Reviewing a minibinder for signal peptidase I, one mutation at a time

The target is signal peptidase I from a member of the Bacillota, and the starting point is an 89-residue minibinder.

Target sequence: MTFIARAFTVDGPSMLPTLHSGEKLLIDKVTYRFRPPQRGEVIVFRYPANPTEHFIKRVIGIPGDTIAIQDGVVYINGQKLEEDYLMEKARGSMAPVKVPPNAVFVLGDNRNNSHDSRSRLVGFVPYRLIEGRAVWRYWPLQALQVLELPPVFAQIK
Starting binder sequence: DYEELRRKLRRLQRRLAEFARKNGFDFTSIVVEKDPEEGDLYFYFYSSKDYSVAEIIYFFRRFVLDLFENYGPDDEDVKLLLDSLSRVR

Predicted starting complex, target first:
Amino acid sequence: MTFIARAFTVDGPSMLPTLHSGEKLLIDKVTYRFRPPQRGEVIVFRYPANPTEHFIKRVIGIPGDTIAIQDGVVYINGQKLEEDYLMEKARGSMAPVKVPPNAVFVLGDNRNNSHDSRSRLVGFVPYRLIEGRAVWRYWPLQALQVLELPPVFAQIK
Amino acid sequence: DYEELRRKLRRLQRRLAEFARKNGFDFTSIVVEKDPEEGDLYFYFYSSKDYSVAEIIYFFRRFVLDLFENYGPDDEDVKLLLDSLSRVR
Repeated sequence: MTFIARAFTVDGPSMLPTLHSGEKLLIDKVTYRFRPPQRGEVIVFRYPANPTEHFIKRVIGIPGDTIAIQDGVVYINGQKLEEDYLMEKARGSMAPVKVPPNAVFVLGDNRNNSHDSRSRLVGFVPYRLIEGRAVWRYWPLQALQVLELPPVFAQIK
Repeated sequence: DYEELRRKLRRLQRRLAEFARKNGFDFTSIVVEKDPEEGDLYFYFYSSKDYSVAEIIYFFRRFVLDLFENYGPDDEDVKLLLDSLSRVR
């Protein structure tokens, strides 16, 4: 068995309230060598427009999914995603898009303040740019938390 | 200074290995590195046993709690875990 982990510092508000600026995270670099990312997982990836930068976002769509947004509500394959982890009502709409092979569609949990797949500069995130899965916040001590998959994603077919 | 950083990484690596032995984790080796280009902190765990991700995180959590609670923010290894990490947005 080999396990490889990489540490990062959260910088900015895009994953509020799930992650706060200044928090330290451990990224699992092994799991995605054996299976692809799943809906609801939080990933770190290289920003496509400048791969020296790293983004952290939640996987919303996986290959073959059709993702639409209507008045802030996310639909996956026409099924409404009931997102209980958002801190405020999300705004905006997006015409349906289909996730291509070997890529994912991602959104920040701070829906109204996130640079993510809704922007053409990010778009679909290819697997080759994914650094790994965020699994554990290890700082600050009062906020130690294993990052778990929100239950709502288990209901998406 | 690369030599000073390497000494710090080896110290943290030894501390992790000792904590593993004390707590019954059977790792063949633990390696701690810092990426020379990006400055990122990497942890490599090697074992003949097939530990799950959850078990590795459990070990790591126990180590971090022991380290931070008993030694505080002035400990050089606490500083290493908190300093000079790549940022994600």

Every structure and every outcome described here is computed; none has been measured.

The first variant carries two mutations in the binder: I to V at position 56 and L to Y at position 81. I56 sits on helix 2 and rests against the target's M1 and F3. L81, on helix 3, uses its backbone to hydrogen-bond to the target's Y138. The pair is predicted to be harmful, so the starting design remains the best design so far. V56 keeps F3 but no longer reaches M1, which fits its smaller side chain. Y81 now lies against Y138, but the backbone hydrogen bond is gone. The two changes came together, so neither can be blamed alone.

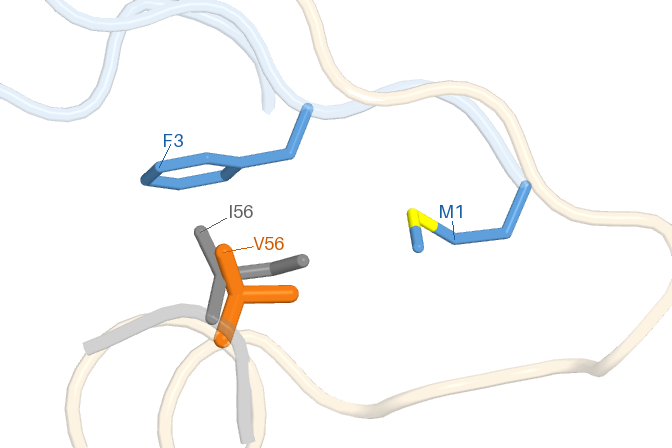
Close-up of I to V at binder position 56, with the old side chain in gray, the new one in orange and the target's M1 and F3 in blue. Each close-up shows one of several predicted models, with close polar atoms joined by dashes; the description keeps to bonds found in a majority of the models.

The next variant changes R to P at position 87, in the loop near the binder's C-terminal end. R87 lies against the target's D11 and forms a salt bridge with it. This mutation is predicted to be helpful, and the variant becomes the best design so far. P87 still touches D11, but the salt bridge is lost, so the contacts don't explain the gain. One possible reason is that proline's ring stiffens the loop, which may be worth more here than the charge pair.

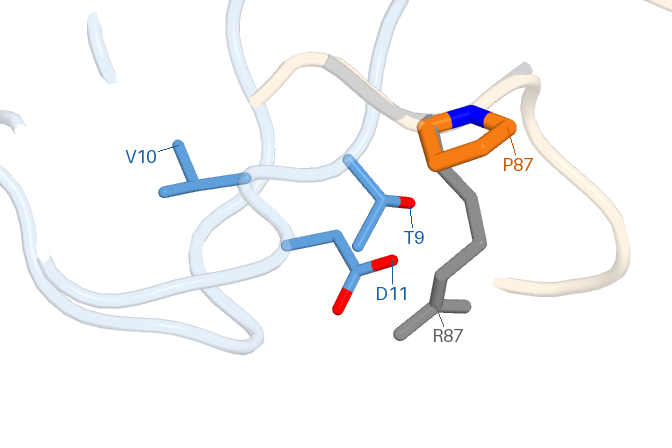
Close-up of R to P at binder position 87, near the target's T9, V10 and D11.

Two mutations follow: E to Q at position 38 and I to W at position 56. E38 is in the loop before strand 2 and makes no lasting contact in the best design so far. I56 touches the target's M1 and F3. Together they are predicted to be harmless, neither gain nor loss, and the variant is not carried forward. Q38 is as idle as E38 was. W56 gives up M1, keeps F3, and extends to the target's A5 and L26, as its larger aromatic side chain might allow. Nearby, I57 loses its contact with the target's W136, which may offset the new ones.

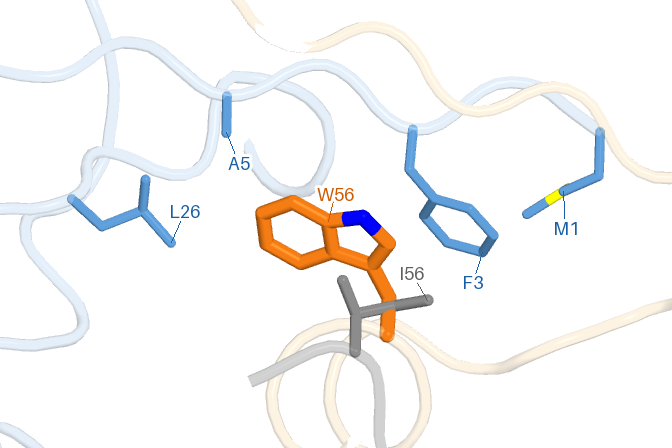
Close-up of I to W at binder position 56, with the target's M1, F3, A5 and L26.

Another pair replaces F with M at position 60 and S with A at position 86. F60, on helix 2, rests against the target's L26 and W136. S86, in the C-terminal loop, touches the target's F8 and pairs backbone to backbone with T9. The combination is predicted to be helpful, and it becomes the best design so far. M60 keeps W136 but drops L26, while A86 repeats every contact S86 made. The contact list therefore doesn't account for the gain. Removing a polar hydroxyl beside F8 may contribute, but the two mutations were not separated.

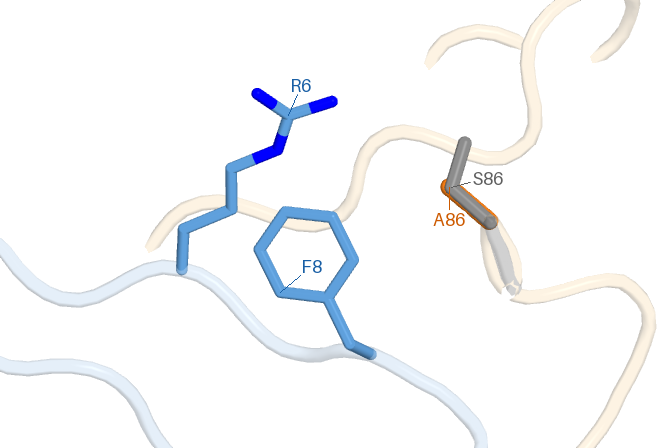
Close-up of S to A at binder position 86, with the target's R6 and F8.

Here D becomes N at position 50 and L becomes T at position 85. D50, in the loop after strand 2, only grazes the target's M1. L85, in the C-terminal loop, lies against the target's F8 and K24. The pair is predicted to be harmless, and the best design so far stays in place. N50 grazes M1 just as before. T85 loses K24 but gains A7 and a hydrogen bond to T9, in keeping with its smaller, more polar side chain. Other contacts shift too: E38 forms salt bridges with the target's R6 and R46, while P87 lets go of D11 and V88 lets go of V10.

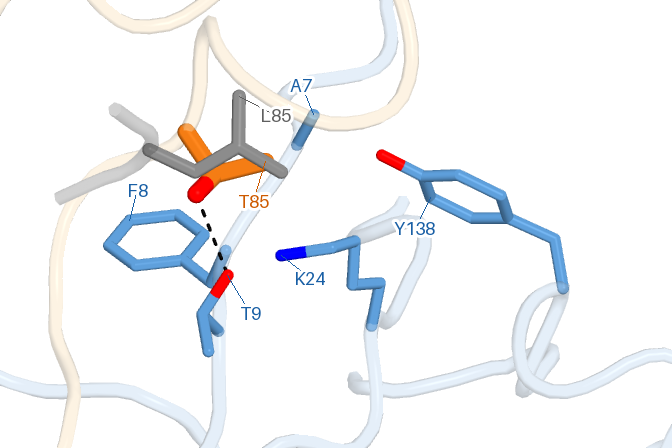
Close-up of L to T at binder position 85, with the target's A7, F8, T9, K24 and Y138.

Position 87 is tested again, this time alone, with P to S. P87 lies against the target's D11. The change is predicted to be strongly harmful, and the proline stays. S87 has only glancing contact with the target's F8, T9, D11 and H54. Farther away on strand 2, Y42 loses its hydrogen bond to R6 and its contact with K29. A likely reason is that serine is small and lacks proline's stiff ring, leaving the loop less well held.

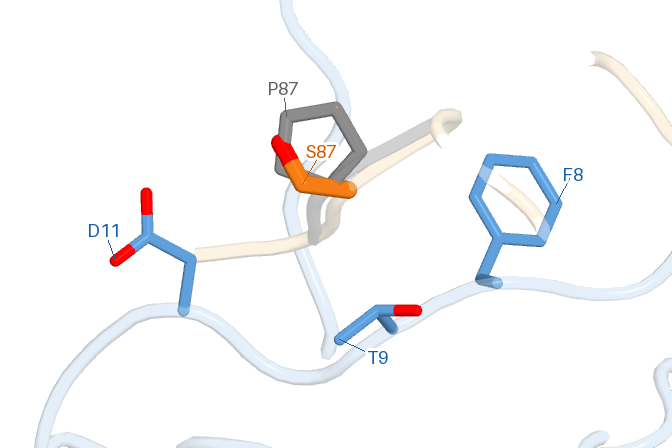
Close-up of P to S at binder position 87, with the target's F8, T9 and D11.

The next mutation is A to R at position 54, on helix 2. A54 has no lasting contact with the target, so there is nothing to lose directly. The variant is predicted to be harmless, level with the best design so far, which is kept. R54 does form a salt bridge with the target's E148, as opposite charges would allow. That added contact brings no predicted gain, and the contacts don't show why.

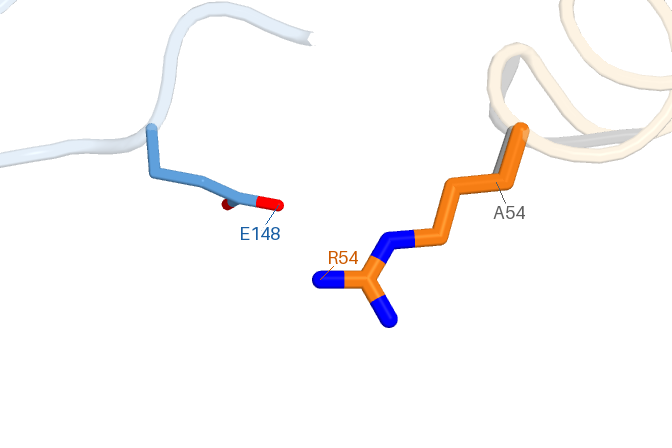
Close-up of A to R at binder position 54, with the target's E148.

Two leucine swaps come together: I to L at position 57 and L to R at position 81. I57, on helix 2, rests against the target's V135 and W136. L81 on helix 3 makes a backbone hydrogen bond to Y138. The variant is predicted to be strongly harmful and is set aside. L57 holds both of its predecessor's contacts, whereas R81 has no lasting contact at all. Its neighbor L82 also loses a backbone hydrogen bond to K24 and its contact with W139. The long, charged arginine may disturb this stretch of helix 3, though the pairing leaves that unproven.

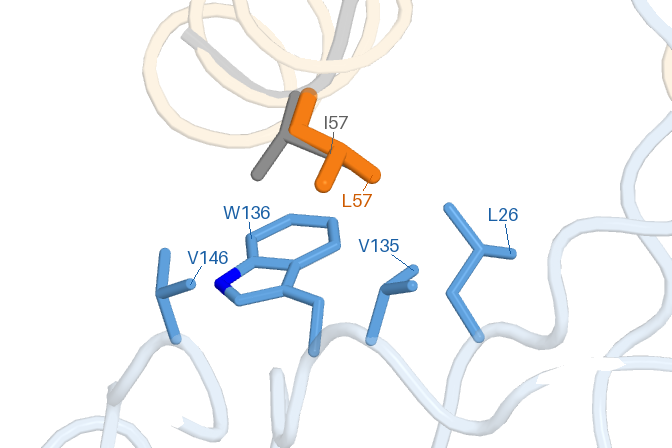
Close-up of I to L at binder position 57, with the target's L26, V135, W136 and V146.

L to T at position 85 returns, now joined by I to V at position 57. As before, I57 touches V135 and W136, and L85 touches F8 and K24. This pair is also predicted to be harmless, with no change to the best design so far. V57 keeps W136 and gives up V135, consistent with its shorter side chain. T85 again trades K24 for A7 and a hydrogen bond to T9. Those exchanges appear to balance out.

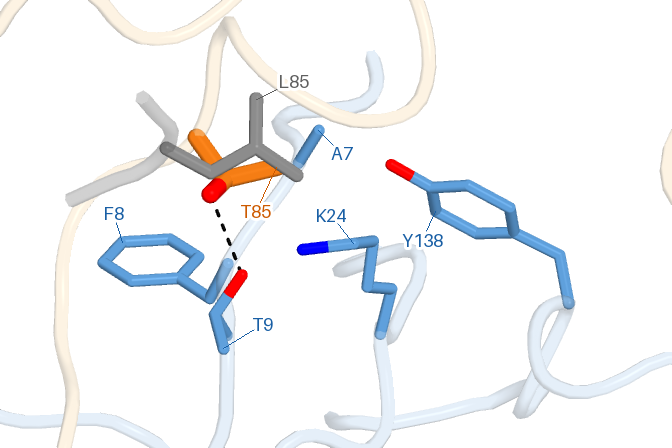
Close-up of L to T at binder position 85 in the variant that also carries I to V at position 57, with the target's A7, F8, T9, K24 and Y138.

At position 61 on helix 2, R is changed to E, reversing the charge. R61 lies against the target's W136. The outcome is predicted to be harmless, and the arginine is retained. E61 still lies against W136, so the contact survives the switch. The sign of the charge seems to matter little at this spot.

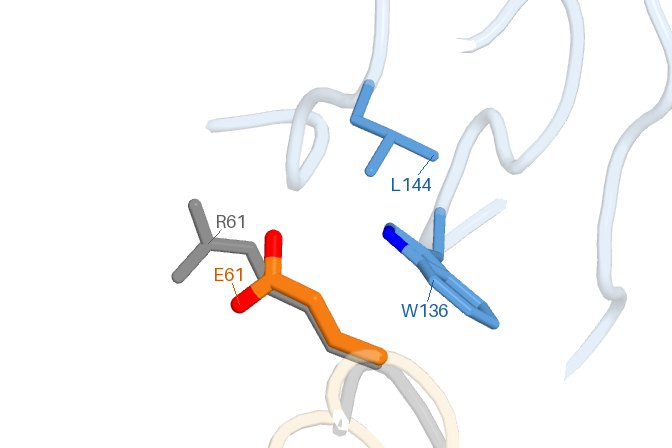
Close-up of R to E at binder position 61, with the target's W136 and L144.

The next pair puts N in place of F at position 45 and T in place of A at position 86. F45, on strand 2, pairs its backbone with the target's F3 and also rests its ring there. A86 touches F8 and pairs its backbone with T9. Together the mutations are predicted to be strongly harmful, and neither is kept. N45 still touches and pairs with F3, and T86 keeps its old contacts while adding H54. The contacts alone don't explain so large a drop. Swapping an aromatic ring for a polar side chain beside F3 is one plausible cause, but the change at position 86 could also be responsible.

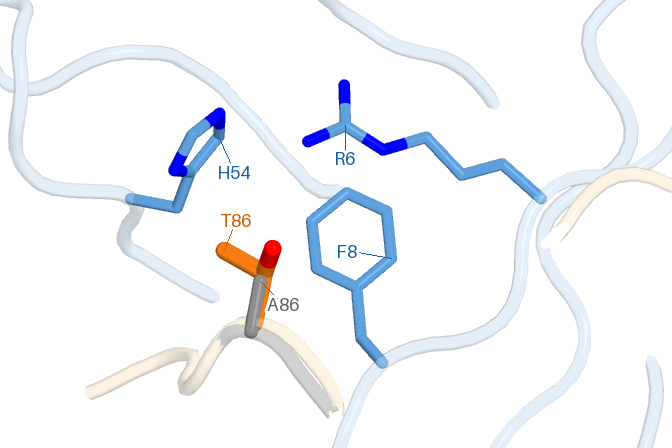
Close-up of A to T at binder position 86, with the target's R6, F8 and H54.

Two conservative-looking mutations come next: D to E at position 50 and R to K at position 89. D50 grazes M1. R89, the binder's final residue, forms salt bridges with the target's D11 and E53, rests on F55, and makes backbone hydrogen bonds with H54 and I56, among others. The variant is predicted to be strongly harmful, so the best design so far is unchanged. E50 no longer touches the target. K89 keeps E53, F55 and H54 but loses the salt bridge with D11 and the backbone pairing with I56. Lysine carries the same charge as arginine but has a smaller charged group, which may make it harder to serve both acids. The change at position 50 clouds that reading.

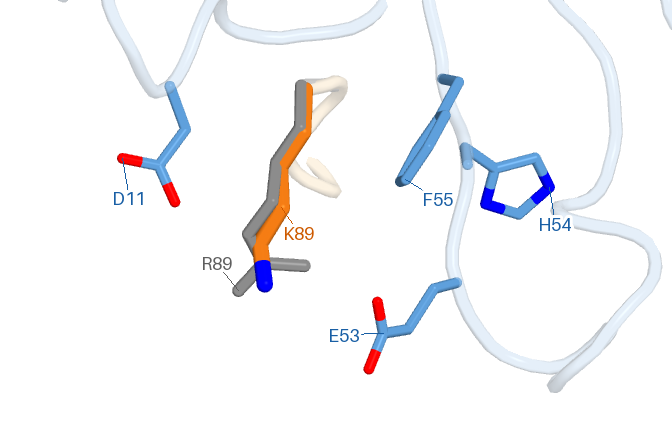
Close-up of R to K at binder position 89, with the target's D11, E53, H54 and F55.

V to A at position 88 is tried alone. V88, in the C-terminal loop, has the broadest set of contacts nearby: its side chain lies among the target's F8, V10, V44, H54 and I56, and its backbone pairs with T9 and D11. The mutation is predicted to be strongly harmful, and valine stays. The model no longer settles on a trustworthy placement for the binder, so no new contacts can be read. Alanine is smaller and probably fills this largely nonpolar site too poorly.

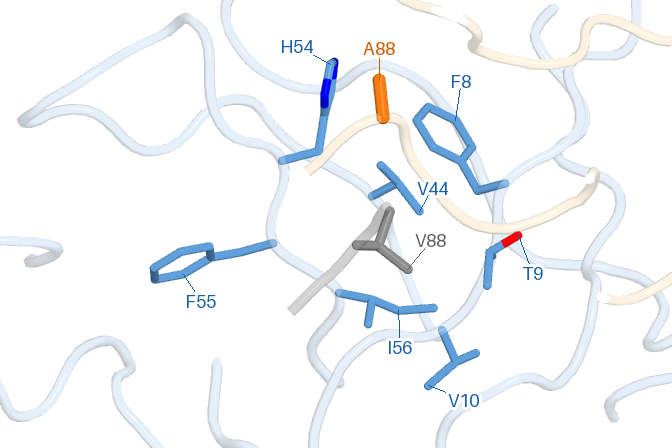
Close-up of V to A at binder position 88, with the variant laid onto the earlier design's pose beside the target's F8, T9, V10, V44, H54, F55 and I56.

Two neighbors on strand 2 change together: D to L at position 40 and Y to F at position 42. D40 forms a salt bridge with the target's R6. Y42 hydrogen-bonds to R6 and lies against both R6 and K29. The pair is predicted to be helpful and becomes the best design so far. L40 has only a faint contact with R6, while F42 keeps its place against R6 and K29 without the hydrogen bond. The listed polar contacts fall, so they don't explain the gain. It may be that burying fewer polar groups helps, but the two mutations cannot be credited separately.

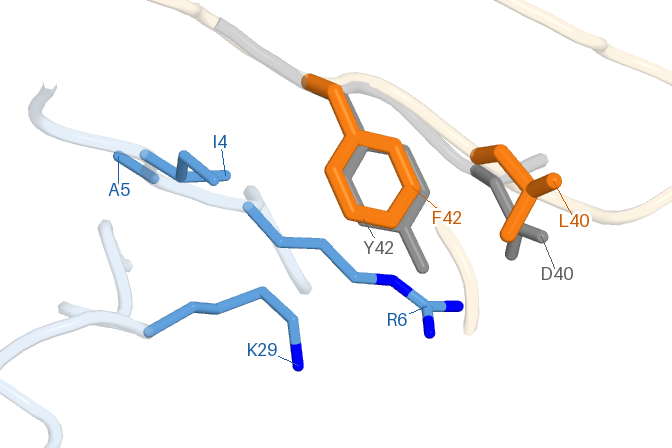
Close-up of Y to F at binder position 42 and D to L at position 40, with the target's I4, A5, R6 and K29.

Another pair changes R to N at position 61 and A to V at position 86. R61 lies against W136; A86 touches F8 and pairs with T9. The variant is predicted to be strongly harmful and goes no further. N61 stays against W136 and adds a hydrogen bond to it, while V86 keeps the old contacts and adds H54. Yet the whole binder shifts, and L41 loses its backbone pairing with the target's A7. Valine's extra bulk at position 86 may force that shift, especially since R to E at position 61 was harmless, but this pair doesn't prove it.

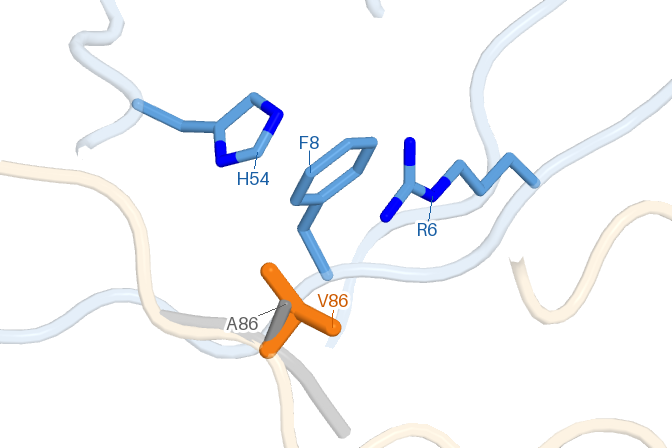
Close-up of A to V at binder position 86, with the target's R6, F8 and H54.

Position 40 is then changed alone, from L to T. L40 barely meets the target's R6. The mutation is predicted to be harmful, and leucine remains. T40 actually gains contacts, with a hydrogen bond to R6 and a position against R6 and F8, while L41 next door loses its contact with A7. The richer contact list doesn't match the poorer outcome; threonine's greater polarity may be a poor fit here.

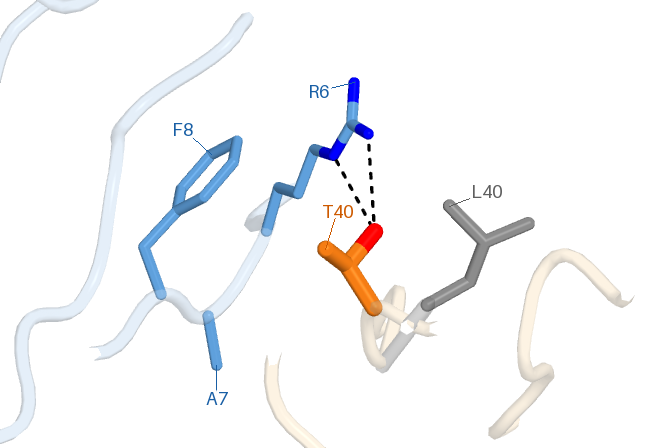
Close-up of L to T at binder position 40, with the target's R6, A7 and F8.

The best design overall is the one carrying D40L, Y42F, F60M, S86A and R87P together. It is predicted to be a large improvement on the starting binder, with a confidently modeled interface.

Final binder sequence: DYEELRRKLRRLQRRLAEFARKNGFDFTSIVVEKDPEEGLLFFYFYSSKDYSVAEIIYFMRRFVLDLFENYGPDDEDVKLLLDSLAPVR

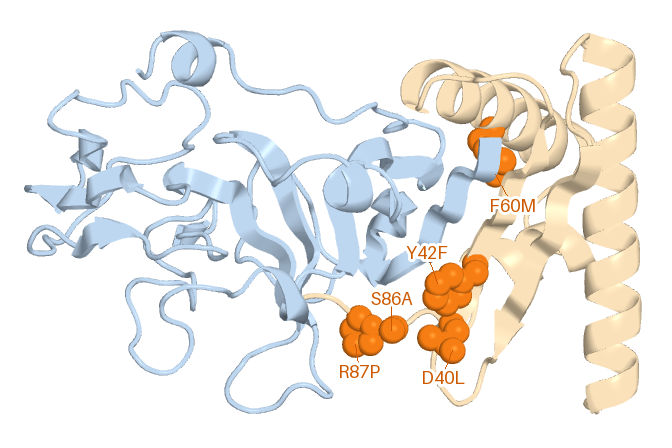
The whole final complex, with the target in pale blue, the binder in pale orange, and the side chains that differ from the start as orange spheres.

For this target, the predictions favor a binder that holds three regions at once. The first is strand 2, where L41, F43, F45 and S47 pair backbone to backbone with the target's A7, A5, F3 and M1. Aromatic side chains suit positions 42, 43 and 45, resting on R6 and K29, on L26, and on F3. At position 40, leucine is favored over threonine; its advantage over aspartate was seen only alongside Y to F at position 42.

The second region is the helical face. I57, M60, R61 and V64 gather around the target's W136, while F68 reaches W139 and L141. There is some freedom here: glutamate is tolerated at position 61, and valine at position 57 passed without loss alongside a second change. Leucine looks worth keeping at position 81, since both variants that replaced it were harmful, though each carried another mutation.

The third region, the C-terminal loop, is the least forgiving. Position 88 needs valine rather than the smaller alanine, and position 87 favors proline over both arginine and serine. Position 86 seems to want a small side chain, since threonine and valine each appeared in strongly harmful pairs. Arginine is the safer choice at position 89, where it meets D11 and E53. Position 85 accepts leucine or threonine.

What to avoid, on these predictions, is shrinking V88, loosening the loop at position 87, or adding polarity at position 40. Nor should an added salt bridge or hydrogen bond be taken as progress in itself: R54 gained one without benefit, T40 gained one and did worse, and three of the mutations in the final design gave up polar contacts with the target.